Designing a minibinder against an Inquilinus nucleoside diphosphate kinase regulator

A proline in a surface loop, a few residues along from a tryptophan, is the landmark of this site on the nucleoside diphosphate kinase regulator from Inquilinus. Elsewhere the site offers a hydrophobic patch and an acidic stretch.

The target sequence: MSRSSLPKRPEIHVTAGDFDRLAALADAAADAFPAIADFLADELERAQIIDAAAAKGVVQMHSTVSYRDAETGDEHTVTLVYPEEADIEAGRLSVLTPVGVALIGLRRGQTITWVTPSGKPRNLTVTKIERAQAAA

The starting binder, with three helices: MDEEQKKFLEKVLERAKKFKEEVLELEKKRIKIKDNLLLVMKFQNDYYYLYESIDLLKEGNPEKEKELEEIEEEVKKFYKKFKEILRSQ

Backbone model:
């Protein structure tokens, strides 16, 4: 088989506290937002639960993440947050968005494919990860 | 602008109109939203869709940048109103 598929999604690594909170969120959103809730639930089924020290260098909840759009070369920076904290104008991206779910668990240099609002796939590559202050 | 871009623009304009109307409805009907996470999330995700979509349209249609910026500013005004409503509850 020489046909390529979309890039494999890596296993995600999350703390136990974030795992529990994300799972509850996926359950709560399942009826109203089935596609994104299913996406998050699927990622959580393959998650490895780690302690905070092992999460260094991995996109976690409240990480500030820079990523580059492979098509345009444009770079974007967001802080990944729970929906109640979201404000994209302040750079806080809800985890319950296509890009938000795709970012959890990635390391610098990893690429994920997401489907834009226009329906076309795009590749994003993580270029920088830093933990936000605990004020989130 | 090709046919796919025209269809995408029309969808974005319709969703922008709907978003603005729904924000005004929150205020007019005094809908309590603060403790309804799913409803808060709906408004945030609807704005995020418009935010990303307008950026994509500007990228693909530089000749329409000024028109798209006017739409973007209008939608942002309503997003600010949504945030003010949320804070006031």
């Amino acid at each position: 088989m020489s046909r390529s598929s979309l890039p494999k999604r890596p296993e995600i690594h999350v703390t136990a506290g974030d795992f529990d909170r994300l799972a509850a969120l996926a359950d709560a959103a399942a009826d109203a937002f089935p596609a994104i809730a299913d996406f998050l639930a699927d990622e959580l089924e393959r998650a490895q639960i780690i302690d905070a020290a092992a999460a260094k260098g991995v996109v976690q909840m409240h990480s500030t993440v820079s990523y580059r759009d492979a098509e345009t070369g444009d770079e974007h920076t967001v802080t990944l947050v729970y929906p109640e904290e979201a404000d994209i104008e302040a750079g806080r991206l809800s985890v319950l968005t296509p890009v938000g779910v795709a970012l959890i668990g990635l390391r610098r240099g990893q690429t994920i494919t997401w489907v834009t609002p226009s329906g076309k796939p795009r590749n994003l590559t993580v270029t920088k990860i830093e933990r936000a202050q605990a004020a989130a | 602008m090709d046919e796919e871009q025209k269809k995408f623009l029309e969808k974005v304009l319709e969703r922008a109109k709907k978003f603005k109307e729904e924000v005004l409805e929150l205020e007019k009907k005094r809908i309590k939203i603060k403790d309804n996470l799913l409803l808060v999330m709906k408004f945030q995700n609807d704005y995020y869709y418009l935010y990303e979509s307008i950026d994509l349209l500007k990228e693909g249609n530089p000749e329409k940048e000024k028109e798209l910026e006017e739409i973007e500013e209008e939608v942002k005004k309503f997003y600010k109103k949504f945030k003010e409503i949320l804070r006031s509850q």

All structures here are computer models, and all binding effects are predicted from them rather than measured. Each mutant is built on the incumbent, the best design so far, and compared with it. Edited residues belong to the binder, and the residues they touch belong to the target.

We begin with Y49W on helix 2, where the binder's Tyr49 rests against the target's Pro117. Predicted affinity shows no real departure from the incumbent. Tryptophan meets the same proline, so either ring seems to serve, and the start stays in place.

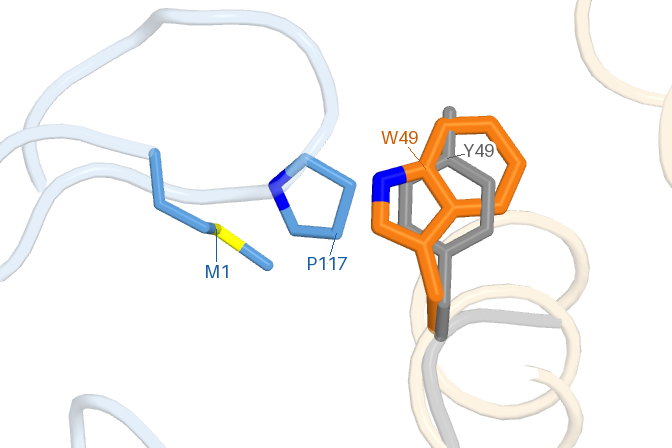
Y49W beside target Met1 and Pro117, with the old side chain gray, the new one orange and target residues blue. Here and below, any dashes link polar atoms that lie close in one sampled model; only those that persist from model to model count as bonds in the text.

S53A changes a serine one turn along that only grazes Pro117. It leaves the binder no more or less sticky in the model. Alanine does pack against the proline, but apparently adds too little to matter.

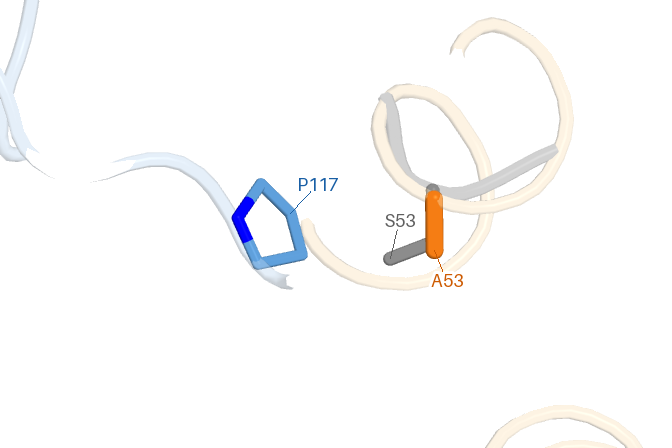
S53A beside target Pro117.

Next comes V40I+Y49W+L86R. Tyr49 lies on Pro117, while Val40 and helix 3's Leu86 have no lasting partner. In terms of predicted binding, this is an improvement, and it becomes the incumbent. Ile40 remains free, Trp49 keeps the proline, and Arg86 hydrogen-bonds to the backbone of Glu84. That bond is a plausible cause, though nothing isolates it.

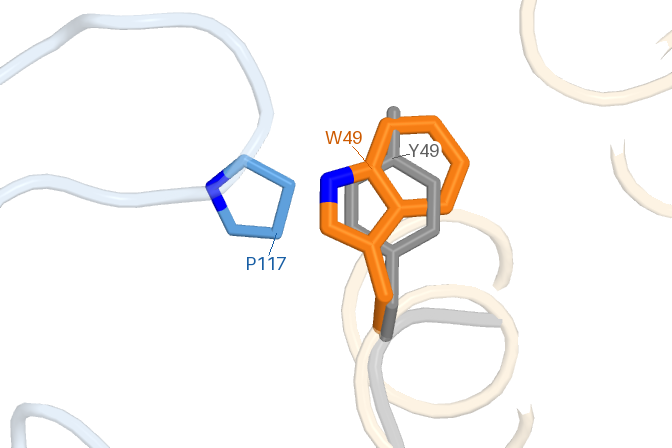
Y49W beside target Pro117.

Q44E+N45S+L56H alters helix 2, where Gln44 and Asn45 hydrogen-bond to the backbones of Ala86 and Leu96, and Leu56 covers Thr116 and Pro117. Predicted affinity declines. His56 reaches Trp114 and bonds to Arg122, but both backbone bonds go. Their loss may be the cost, as may putting glutamate near the acidic stretch.

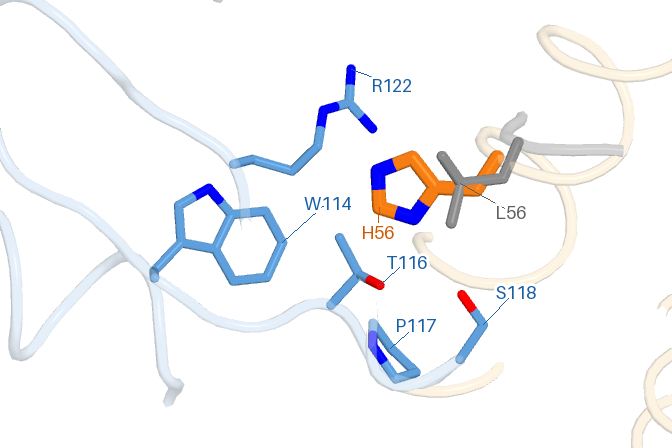
L56H among target Trp114, Thr116, Pro117, Ser118 and Arg122.

In E4D+K83R+R86Y, the outgoing Glu4 brushes Lys120, Lys83 forms a salt bridge with Asp87, and Arg86 bonds to Glu84. The modelled binder is about as sticky as before, so the incumbent stays. Asp4 loses touch, Arg83 keeps the bridge and bonds to Ala86's backbone but nears the target's like-charged Arg92, and Tyr86 preserves the Glu84 bond. The main polar links survive, perhaps explaining the tie.

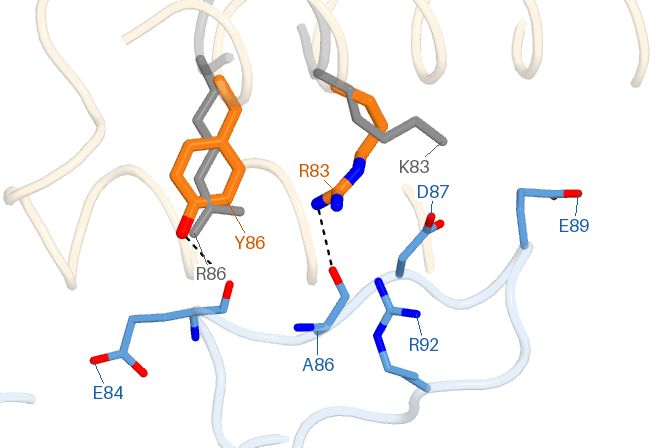
K83R+R86Y near target Glu84, Ala86, Asp87, Glu89 and Arg92.

E52M replaces a glutamate lying against Pro117. For predicted binding it is neither gain nor loss, and is not kept. Methionine also reaches Trp114, and the contacts don't explain why that earns nothing.

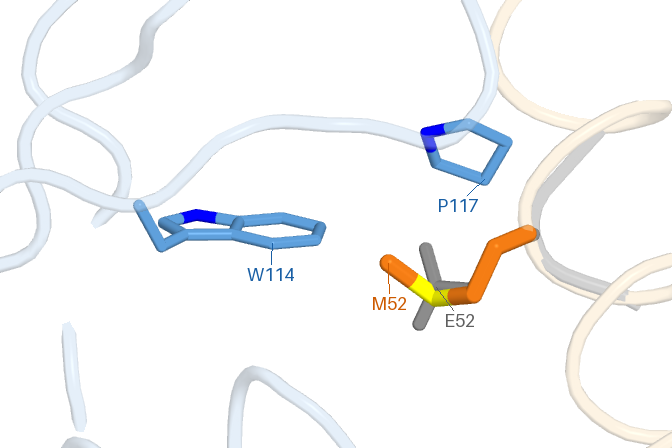
E52M beside target Trp114 and Pro117.

I31E+Y48N+W49R+R86V changes a loop isoleucine with no steady partner, Tyr48 on Ile88, Leu93 and Thr97, Trp49 on Pro117, and Arg86 at Glu84. Predicted affinity falls steeply. The complex cannot be modelled with confidence, so new contacts are unknown. Trading two aromatic rings for polar groups is a reasonable suspect.

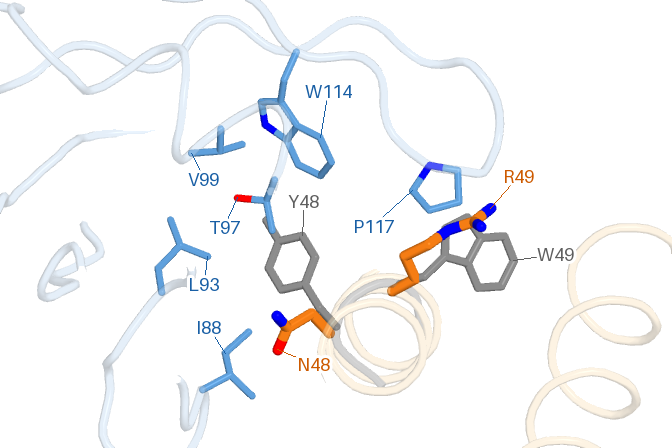
Y48N+W49R with target Ile88, Leu93, Thr97, Val99, Trp114 and Pro117.

F8S edits helix 1, whose Phe8 sits against Pro117 and Ser118. It renders the binder far less sticky in the model. Serine hardly reaches Ser118, and the binder's Leu56 also comes off Pro117. The ring probably both covers the loop and supports neighbouring packing.

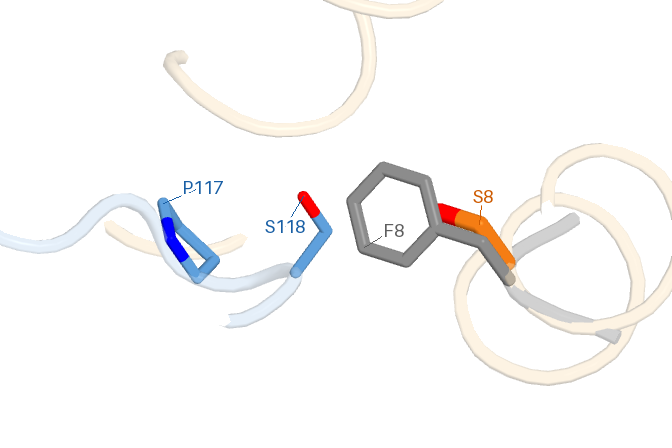
F8S beside target Pro117 and Ser118.

L56I swaps the leucine on Thr116 and Pro117 for its isomer. In terms of computed binding it is a draw, and leucine stays. Isoleucine keeps both partners, suggesting that branching matters little here.

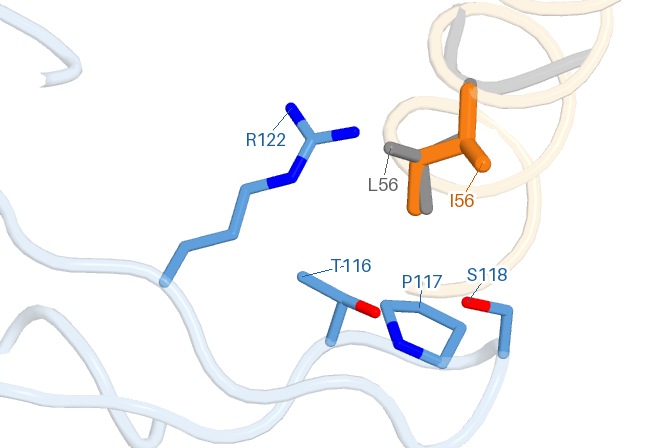
L56I near target Thr116, Pro117, Ser118 and Arg122.

F8I+L37A+L56D+E59L revisits Phe8 and Leu56 at the proline loop, along with Leu37 on Glu84 and Glu59, which bridges to Arg122 and touches Thr72 near Asp69. Predicted affinity drops sharply. Ile8 and Asp56 engage only Ser118, Ala37 loses contact, and Leu59 retains just Thr72. Uncovering Pro117 echoes F8S, although any of these edits could contribute.

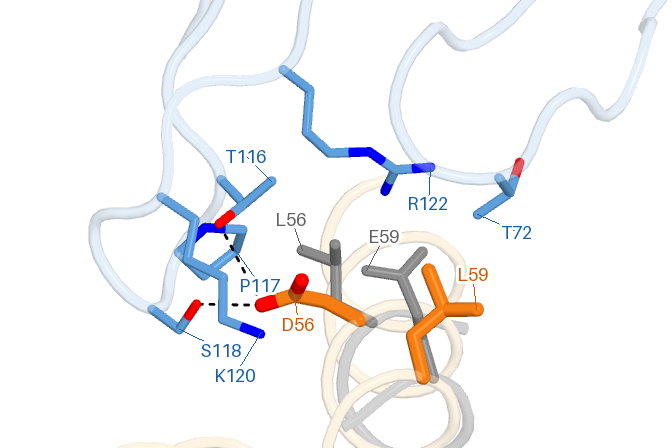
L56D+E59L near target Thr72, Thr116, Pro117, Ser118, Lys120 and Arg122.

L37W+Q44A+N45A replaces the leucine on Glu84 and the amides bonded to Ala86 and Leu96. The binder is predicted to be much less sticky. No reliable bound arrangement emerges. Alanine side chains cannot make those hydrogen bonds, and tryptophan may crowd the interface, but these effects cannot be separated.

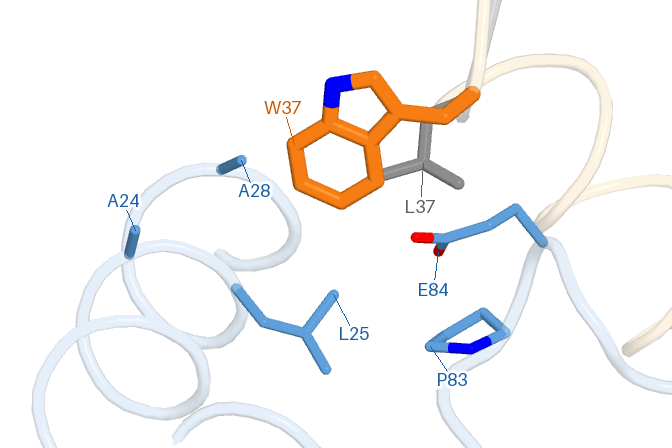
L37W near target Ala24, Leu25, Ala28, Pro83 and Glu84.

W49Y+L57I+E72Y takes in Trp49 on Pro117, plus Leu57 and Glu72, neither steadily touching the target. For predicted binding it is a step backward. Tyr49 keeps the proline, Ile57 stays free and Tyr72 bonds to Glu89, but the binder's Leu56 leaves Thr116 and Pro117, and its Leu38 leaves Phe33. Since the two rings at 49 tied earlier, disturbed packing from the other edits seems likelier.

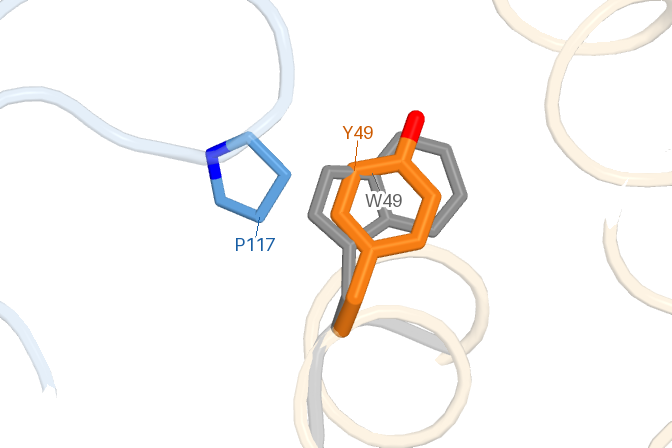
W49Y beside target Pro117.

In E4D+S53L+K76R+Y79N, Glu4 and Ser53 start with glancing contacts to Lys120 and Pro117, Lys76 bridges to Glu89, and Tyr79 lies over Asp87 and Glu89, hydrogen-bonding to the former. Computed affinity shows a large decline. Asp4 lets go, Arg76 loses the bridge and Asn79 only skims Glu89. Leu53 meets Pro117 while the binder's Phe8, Glu52 and Leu56 leave it, so the larger side chain may wedge them away.

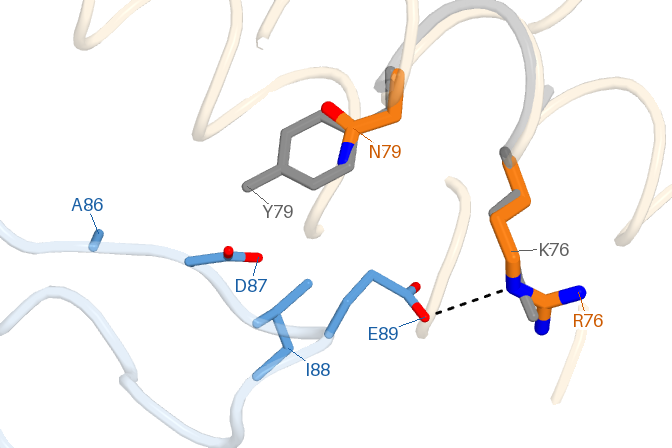
K76R+Y79N beside target Ala86, Asp87, Ile88 and Glu89.

D35G+Y48F+D55K+V75A combines Tyr48, on Ile88, Leu93 and Thr97, with three positions lacking steady contacts. The modelled binder becomes stickier, and all four edits carry forward. Phe48 leaves Ile88 and spreads across Leu93, Thr97, Pro98, Val99 and Trp114. Lys55 grazes His76, while Gly35 and Ala75 stay clear. Shedding the hydroxyl plausibly lets the ring settle into this hydrophobic patch, though Y48F is not tested alone.

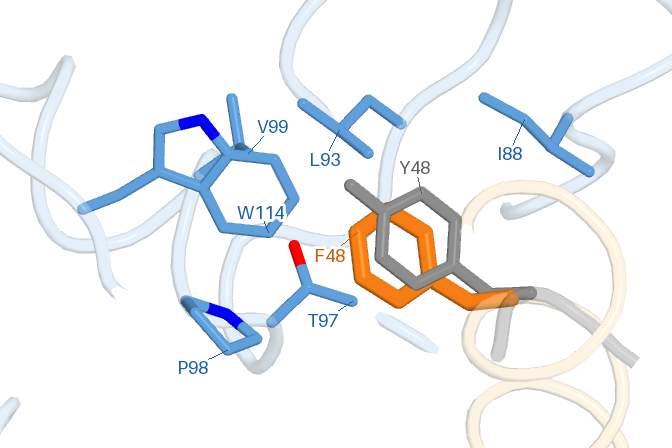
Y48F among target Ile88, Leu93, Thr97, Pro98, Val99 and Trp114.

M41I changes a helix 2 methionine touching Ala29, Phe33, Pro83 and Leu96. In terms of predicted binding it improves on the incumbent and replaces it. Isoleucine gives up Ala29 but keeps the rest, and the binder's Ile40 now reaches Glu84. A shorter, stiffer side chain may seat the helix more snugly.

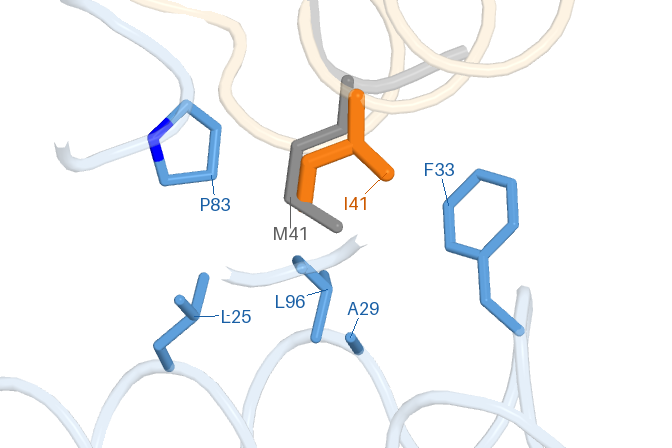
M41I among target Leu25, Ala29, Phe33, Pro83 and Leu96.

F8R+F48V+Y79S replaces the rings on the proline loop, the hydrophobic patch, and Asp87 and Glu89, respectively. Predicted affinity is far below the incumbent's. Arg8 touches only Ser118, Val48 only Ile88, and Ser79 nothing consistently. The lost aromatic packing probably outweighs small gains elsewhere.

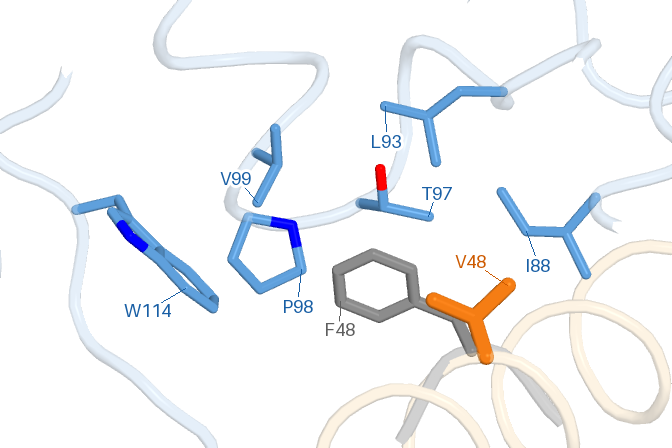
F48V with target Ile88, Leu93, Thr97, Pro98, Val99 and Trp114.

E4D, now alone, shortens the glutamate that brushes Lys120. The model finds the binder no more or less sticky, and the incumbent stands. Aspartate loses the contact, which evidently contributes little.

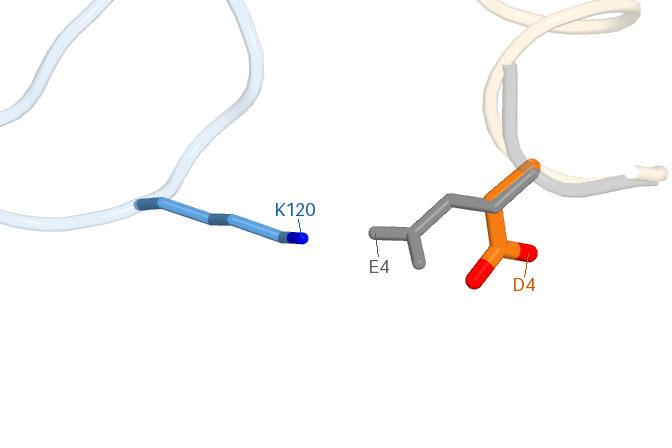
E4D near target Lys120.

The best design overall carries D35G+V40I+M41I+Y48F+Y49W+D55K+V75A+L86R. It has a confidently modelled interface and is predicted to bind far better than the start.

Its sequence: MDEEQKKFLEKVLERAKKFKEEVLELEKKRIKIKGNLLLIIKFQNDYFWLYESIKLLKEGNPEKEKELEEIEEEAKKFYKKFKEIRRSQ

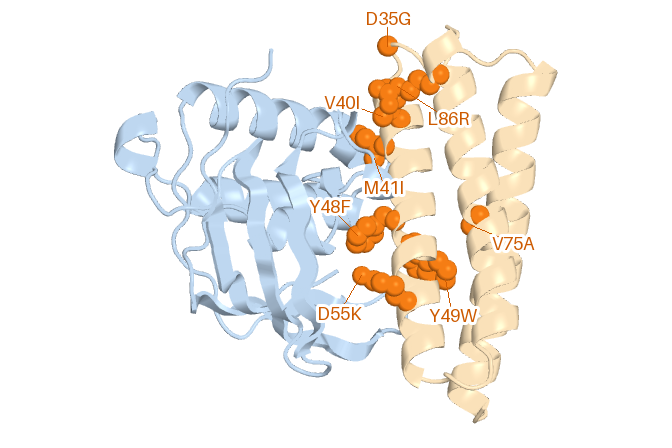
The final complex, with the target pale blue, the binder pale orange and side chains that differ from the start as orange spheres.

The predictions favor a binder that covers the target's nonpolar surfaces. Around the target's Pro117, they favor phenylalanine at binder position 8, either aromatic ring tried at 49, leucine or isoleucine at 56, and a small residue at 53. Isoleucine at 41 suits the target's Phe33, Pro83 and Leu96, and phenylalanine at 48 appears to suit the patch between Leu93 and Trp114. The clearest single-edit evidence is for positions 8 and 41, while much of the rest comes from combined edits.

On the polar side, the predictions favor keeping the binder's Gln44 and Asn45 for backbone hydrogen bonds, with Tyr79, a basic residue at 83 and a hydrogen-bond donor at 86 facing the target's Glu84 to Glu89 stretch. They argue against replacing interface rings with small or polar side chains, stripping those amides, or accepting a new contact at the price of established packing on Pro117.